# Working through a nanobody interface with a ChsH2 OB-fold protein

The starting design is a nanobody that rests all three CDR loops and part of its framework against a ChsH2 C-terminal OB-fold domain-containing protein from Bacillales. Every structure and outcome here comes from computation, not from an assay.

Target: MAMVQVYECTQCEKKFAQQKWICPKCKNTEFHIKEVSGEGKVFSFTTIHVSSQEFSHLTPYSVALVDLQDGVRLTGRIMEKVEINDKVKCISNEDNTFVFEKISGIAGN

Starting nanobody: QVQLQESGGGLVQAGGSLRLSCAASGSISADNVEGWYRQAPGKEREFVAAIILRVFTKYADSVKGRFTISRDNAKNTVYLQMNSLKPEDTAVYYCAVFDLFNPGYAYWGQGTQVTVSS

Backbone model:
């Protein structure tokens, strides 16, 4: 699981996924970089299908808005089908591109 | 705007190994798929292996356990390590780079010939 780096205002502690020069809540100009849990929940999603034979091995996959536990909302890529409220964890966040996978919460037999 | 150059092909005996390289230049989408495809004479181009979003790897069933895809981020280069080669692996191998959301607009390399003799 990858932790998510967020920018926390040093005055009001509001957290942001992207760097800010000025806090929109309290106008403070100083931020901590803080690592937060990459666990979250699917808020909304779009499923992508490709029917071409050359690329059909990639589908289906999803683009989702994911709510992290600390209240930060991110756009993520999930290389599987998802539903609203599915629990997910961040596995990569390079180049401001967040990749999630479902947390399989029930061991089955 | 992406230019791809394959290298590392050649003639090898069955059971041997080769390592293909695909050097990329230009701007690559953050939503990238980097893959290898192959085409034998008289056949359609088929999927071999891909790295998706620089995190996931996927392989055609015919190469699982024998081929490994990897990348070197510093060199912006993707590799295909091909072990236990068989005559049926003989083909022109192409690297491809595309946006996960626009696969029909892929950038393709020129191809490199791999020939596996018995």
């Amino acid at each position: 699981m990858a932790m998510v780096q967020v920018y926390e205002c040093t005055q009001c502690e509001k957290k942001f996924a992207q760097q800010k020069w000025i806090c929109p809540k309290c106008k403070n100009t100083e931020f901590h970089i803080k690592e937060v849990s990459g666990e979250g929940k699917v808020f909304s999603f779009t499923t992508i299908h490709v029917s071409s034979q050359e690329f059909s091995h990639l589908t289906p996959y999803s683009v989702a808005l994911v709510d992290l536990q600390d209240g930060v909302r991110l756009t993520g890529r999930i290389m599987e089908k998802v539903e609203i409220n599915d629990k997910v964890k961040c596995i990569s966040n390079e180049d401001n591109t967040f990749v999630f996978e479902k947390i399989s919460g029930i061991a089955g037999n | 705007q992406v230019q791809l150059q394959e290298s590392g092909g050649g003639l090898v005996q069955a059971g041997g190994s080769l390592r293909l390289s695909c050097a990329a230049s230009g701007s690559i989408s953050a939503d990238n798929v980097e893959g290898w495809y192959r085409q034998a004479p008289g056949k359609e181009r088929e999927f071999v292996a891909a790295i998706i979003l620089r995190v996931f790897t996927k392989y055609a069933d015919s190469v699982k356990g024998r081929f490994t895809i990897s990348r070197d981020n510093a060199k912006n280069t993707v590799y295909l390590q091909m072990n236990s080669l068989k005559p049926e692996d003989t083909a022109v191998y192409y690297c491809a780079v595309f946006d996960l959301f626009n696969p029909g607009y892929a950038y393709w390399g020129q191809g490199t010939q791999v020939t596996v003799s018995s």

Numbering runs sequentially along each chain, with no antibody scheme. The binder's CDR2 covers target M79, I91 and V99, while CDR3 lies across target I48, F55, L58 and Y61. Binder D31 and R45 form salt bridges with target R77 and E54, respectively. Each mutant is compared with its parent, the best design so far.

## K58R and L100I

Do K58R and L100I tend to improve or spoil predicted binding? They tend to improve it, and both carry forward.

Binder K58 hydrogen-bonds to the backbone of target H57; arginine, with more donors, also reaches the backbone of target T59 and M79. Binder I100 trades leucine's backbone bond to target Y61 and contact with M79 for packing on target I48 and L58. Either substitution could account for the gain.

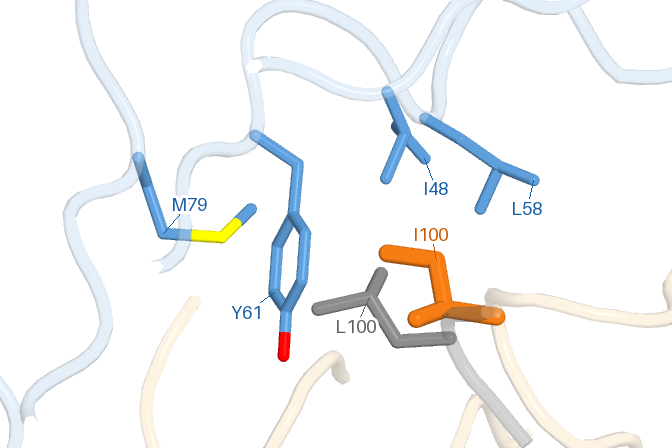
L100I, with the old side chain gray, the new one orange, and target I48, L58, Y61 and M79 blue. Throughout, dashed lines are the polar contacts of just the one model drawn; some don't hold up in repeat predictions, and the text doesn't count them.

## L53F and F98L

Up, down, or flat: predicted binding after L53F and F98L? Far down.

In the parent, L53 touches target Y61, R77 and V99, and F98 rests on target F55 and L58. The mutant cannot be placed reliably, so contacts do not explain why these hydrophobic swaps cost so much.

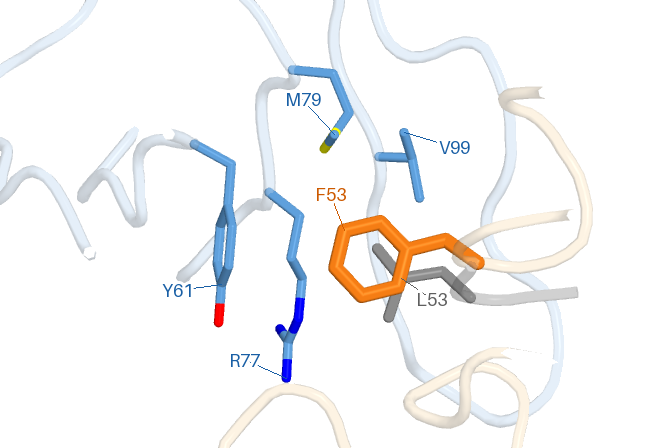
L53F beside target Y61, R77, M79 and V99.

## A30Y, R54L, F98M and I100Q

Is the mutant with A30Y, R54L, F98M and I100Q a predicted improvement? No, it's a large step backward, with no dependable pose.

Binder A30 and R54 only graze the target, whereas F98 and I100 both pack on target L58. Putting polar glutamine on that hydrophobic surface is one plausible cost.

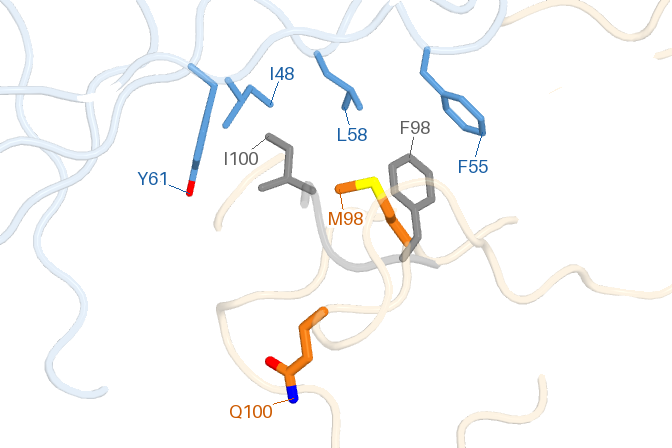
F98M and I100Q laid onto the parent's pose, near target I48, F55, L58 and Y61.

## D31L, I52E and F98Y

Would you expect D31L, I52E and F98Y to improve or spoil binding? They are predicted to spoil it badly, leaving the pose uncertain.

Leucine cannot keep binder D31's salt bridge to target R77, and glutamate brings charge where binder I52 meets target Y61 and M79. Either may hurt, as may the added hydroxyl at binder position 98.

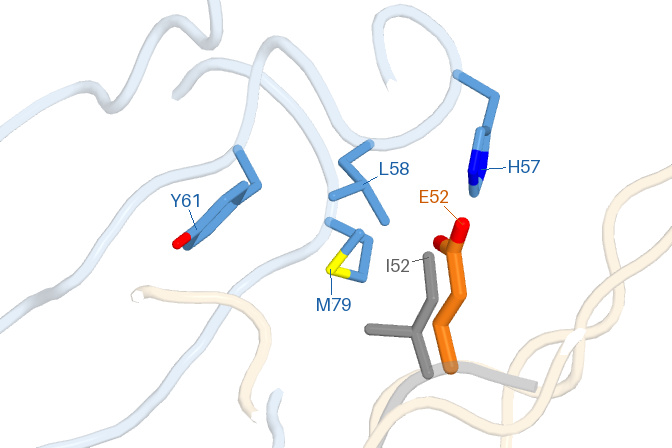
I52E among target H57, L58, Y61 and M79.

## D31V, I52Y, I100L and P103R

Does modelled binding go up, down, or stay flat after D31V, I52Y, I100L and P103R? Sharply down.

No clear pose emerges. The binder loses the acid facing target R77, and bulkier residues replace its I52 and P103, so lost charge pairing and crowding are both candidates.

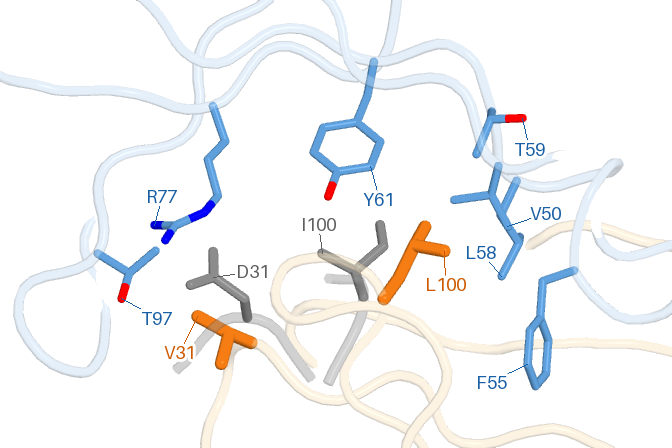
I100L and D31V with nearby target residues including L58, Y61 and R77.

## L53F and P103V

Is the mutant with L53F and P103V expected to bind better than the parent? No, it's a step backward.

Binder F53 gains target M79 but leaves Y61, while binder V103 touches target F55 as proline does. Binder D31 and Y37 lose hydrogen bonds to target Y61 and H57, which may outweigh a new salt bridge from binder R54 to target E94.

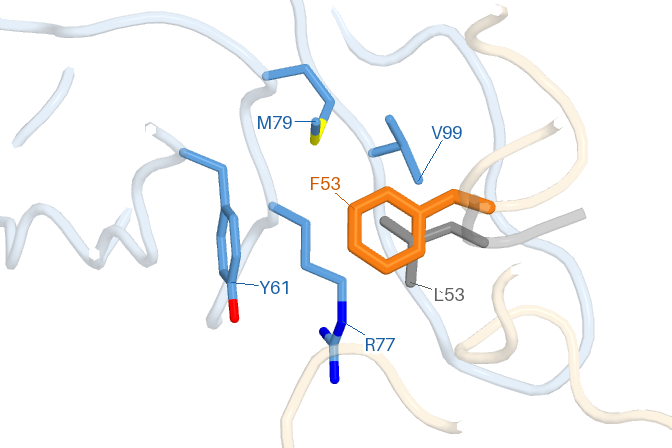
L53F against target Y61, R77, M79 and V99.

## D31N, F56T, R58K and G104D

Do D31N, F56T, R58K and G104D help or harm predicted binding? They harm it greatly, and the binder's placement becomes unreliable.

Threonine offers less hydrophobic surface than binder F56 to target M79, I91 and V99. The binder also gives up D31's charge and R58's extra donors, so no single cause stands out.

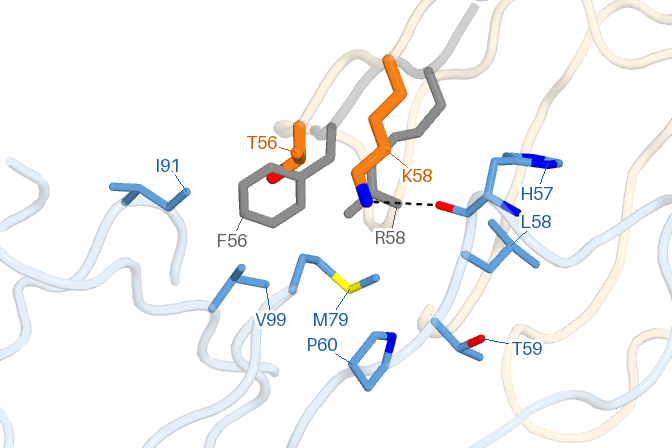
R58K and F56T near target H57, T59, M79, I91 and V99.

## F56I and I100K

Up, down, or flat: computed binding after F56I and I100K? Far down, without a trustworthy pose.

Isoleucine keeps binder position 56 hydrophobic, but lysine puts a charge where binder I100 meets target I48, L58 and Y61. Burying that charge seems the likelier problem.

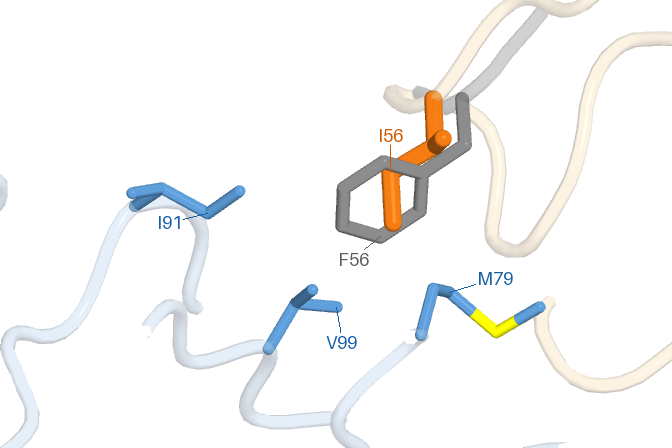
F56I beside target M79, I91 and V99.

## F56I, F98L and P103V

Is the mutant with F56I, F98L and P103V an improvement in predicted binding? Yes, and it becomes the parent.

The smaller binder residues I56 and L98 release target V99 and L58, respectively. Meanwhile binder V103 adds target V50, binder V55 picks up target V99, and framework W108 reaches target E54 and F55. Trimming the rings may let neighbours settle closer. F56I is tolerated here, which adds to the suspicion of I100K.

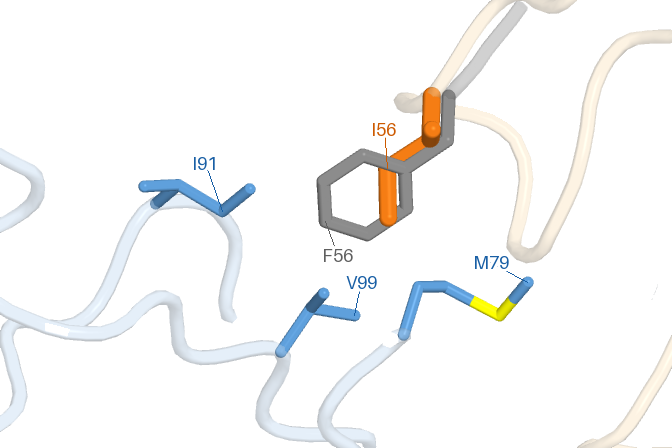
F56I facing target M79, I91 and V99.

## V55P, R58Q and V103Y

Do V55P, R58Q and V103Y tend to improve or spoil modelled binding? They spoil it severely.

With no reliable pose, the causes are guesses. Proline may distort CDR2, glutamine may miss binder R58's bonds to the target backbone, and tyrosine may crowd target V50 and F55.

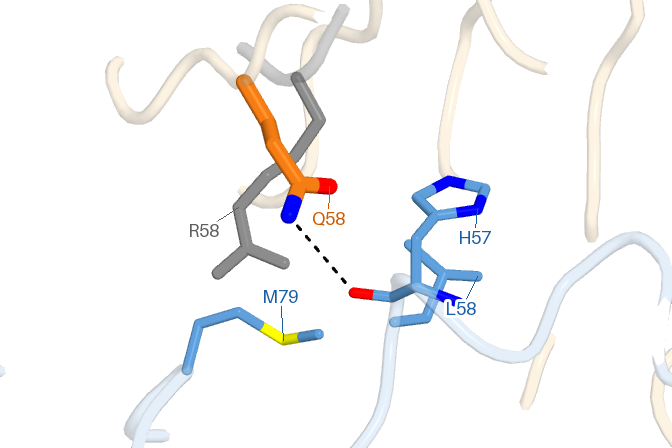
R58Q beside target H57, L58 and M79.

## D31G, L53F and A106T

Is predicted binding up, down, or flat with D31G, L53F and A106T? Down.

Binder G31 replaces the salt bridge to target R77 with a backbone hydrogen bond, and binder positions 31 and 53 both lose target Y61. Binder T106, like alanine, only brushes target F55. New contacts with target E94 and D95 apparently do not compensate.

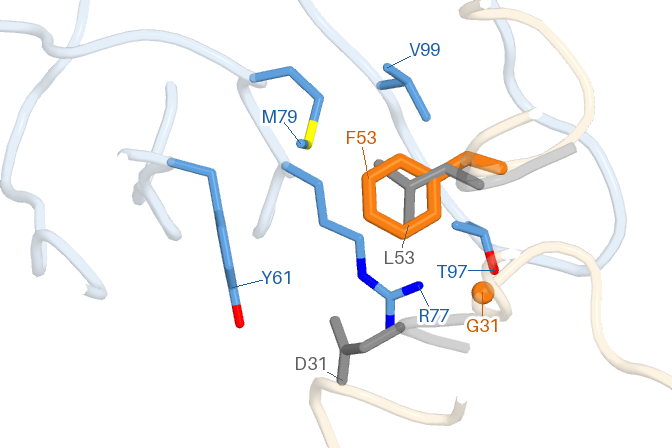
L53F and D31G among target Y61, R77, M79, T97 and V99.

## I100K, F101T, V103A and A106S

Does the mutant with I100K, F101T, V103A and A106S beat the parent in predicted binding? No, it falls far behind and has no settled pose.

The parent's I100, F101 and V103 together cover target I48, V50, F55, Y61 and V63. Charged, polar or smaller replacements probably suit this greasy surface poorly.

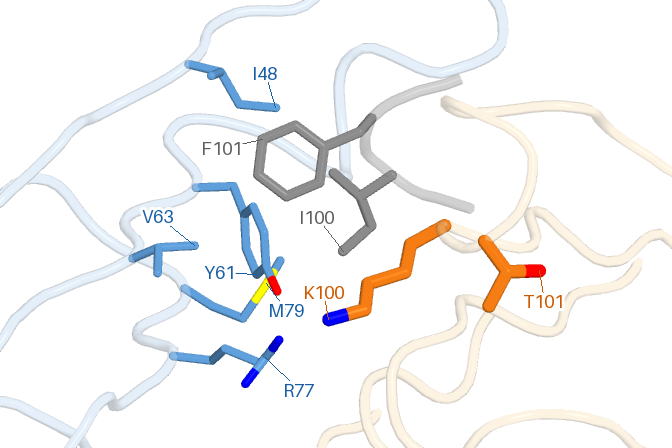
I100K and F101T laid onto the parent's pose, near target I48, Y61 and V63.

## L53F and F101M

Are L53F and F101M expected to improve or spoil binding? The prediction is an improvement, and both carry forward.

Binder F53 keeps all of leucine's partners, this time including target Y61. Binder M101 retains only target I48, while binder A30 gains target E94 and D95. Since L53F also appears in losing mutants, its value may depend on its neighbours, or F101M may supply the gain.

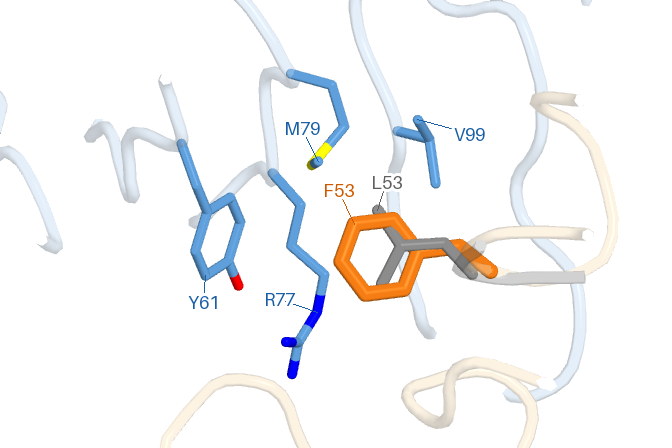
L53F amid target Y61, R77, M79 and V99.

## A50R, I56P and I100Y

Up, down, or flat: expected binding after A50R, I56P and I100Y? Steeply down, with no convincing placement.

Arginine may not fit where binder A50 skims target H57, nor tyrosine where binder I100 meets target L58, Y61 and M79. Proline could also strain CDR2.

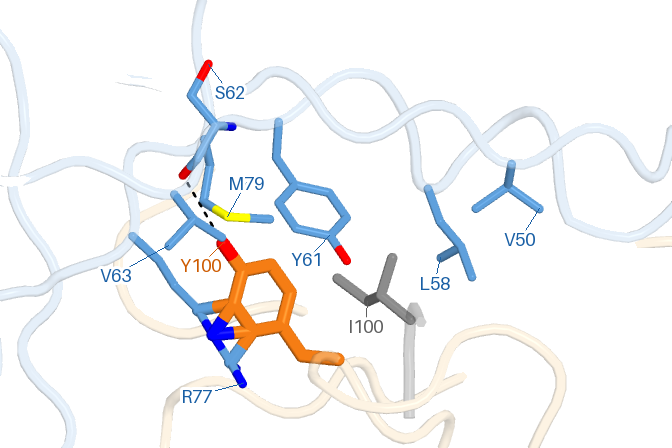
I100Y near target residues including L58, Y61, V63 and M79.

## D31G, A50S, Y105R and A106T

Is the mutant with D31G, A50S, Y105R and A106T a predicted improvement? Yes, and it takes over as parent.

Binder S50's small hydroxyl group allows a hydrogen bond to target H57, and binder T106 now rests on target F55. Binder G31 holds target R77 by a backbone bond in place of the salt bridge, while binder R105 makes no lasting contact. D31G and A106T appear in an earlier losing mutant, so serine or the changed surroundings may make the difference.

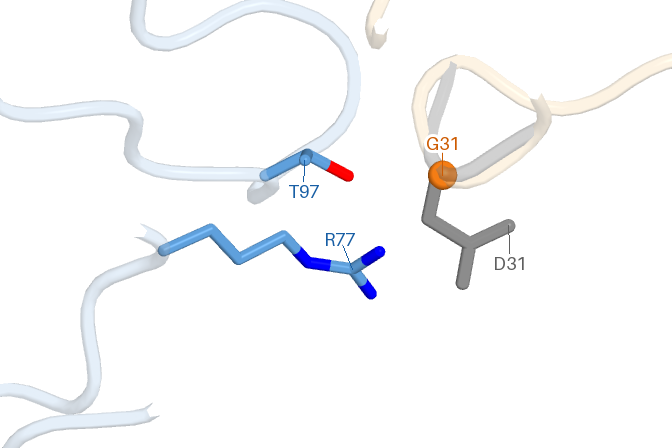
D31G beside target R77 and T97.

## G31D, R58K and L98F

Do G31D, R58K and L98F tend to strengthen or weaken computed binding? They weaken it.

Binder D31 regains its salt bridge and binder F98 regains target L58, but lysine loses arginine's hold on target M79. Binder T106 and W108 also shed contacts, and these losses seem to outweigh the gains.

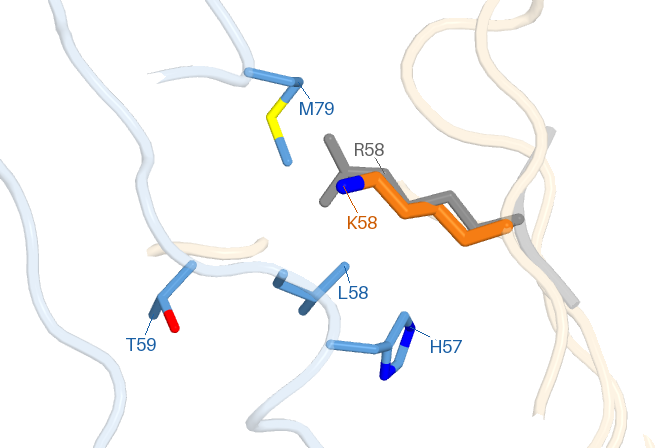
R58K near target H57, L58, T59 and M79.

## I52D, R58K and I100L

Does predicted binding rise, fall, or hold after I52D, R58K and I100L? It falls a long way, and the pose is unresolved.

Two substitutions restore starting residues. The third puts an acid where binder I52 touches target L58 and M79, a likely mismatch that echoes I52E.

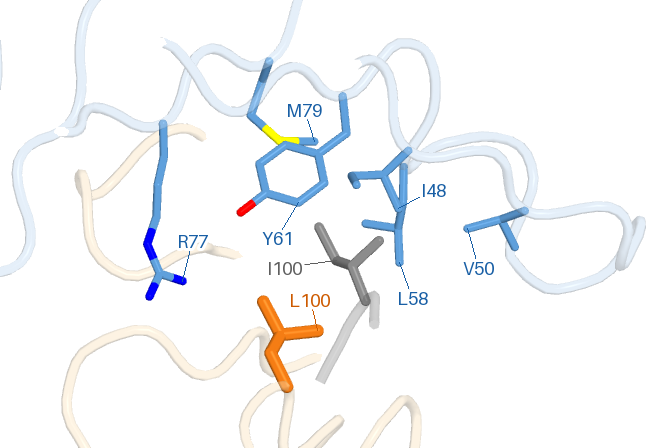
I100L laid onto the parent's pose, near target I48, L58, Y61 and M79.

## V55P and R58K

Is the mutant with V55P and R58K predicted to improve on the parent? No, it's a large step backward.

Binder P55 keeps target I91 but loses target S92 and V99. Binder K58 still bonds to the backbone of target H57, yet both it and binder I100 lose target M79. A looser grip on this patch plausibly explains the drop.

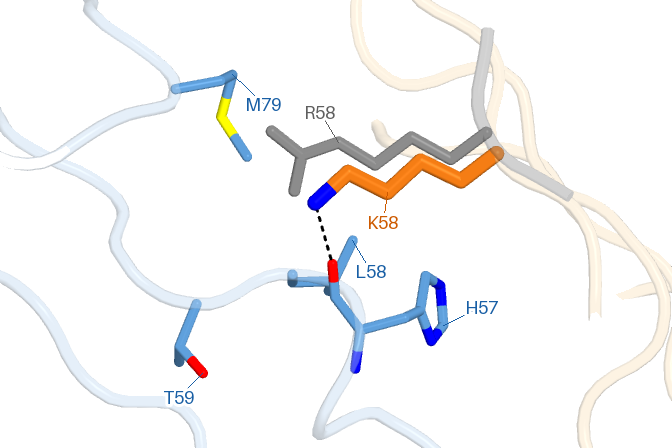
R58K alongside target H57, L58, T59 and M79.

## The resulting design

The best design combines D31G, A50S, L53F, F56I, K58R, F98L, L100I, F101M, P103V, Y105R and A106T. Its predicted binding is far better than the starting design's, and its interface is modelled with confidence.

Final nanobody: QVQLQESGGGLVQAGGSLRLSCAASGSISAGNVEGWYRQAPGKEREFVASIIFRVITRYADSVKGRFTISRDNAKNTVYLQMNSLKPEDTAVYYCAVLDIMNVGRTYWGQGTQVTVSS

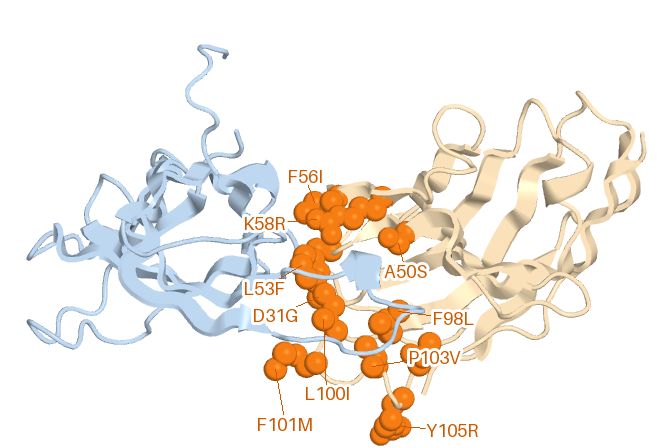
The final complex, with the target pale blue, the binder pale orange, and side chains that differ from the start as orange spheres.

## What this target wants from a binder

Because substitutions always come in groups here, preferences at single positions are inferences. The predictions favor hydrophobic cover from two binder loops. In CDR2, I52, F53, V55 and I56 spread over target L58, Y61, M79, I91 and V99. In CDR3, the moderately sized, nonaromatic L98, I100, M101 and V103 cover target I48, V50, F55, L58 and Y61.

Around this core, they favor arginine at binder position 58, bonding to the backbone of target H57 and M79, and a small residue such as serine at binder position 50. Binder R45 and R54 pair with the target's acidic E54, E94 and D95, while framework Y37, F47 and W108 cover target E54, F55 and H57. A backbone bond from binder position 31 can suffice for target R77.

The predictions disfavor mutants with acids or tyrosine at binder position 52, with lysine, glutamine or tyrosine at 100, with proline at 55 or 56, or with lysine or glutamine in place of R58. Hydrophobic swaps such as L53F and F98L appear in both gains and losses, so they are best judged together with their neighbours.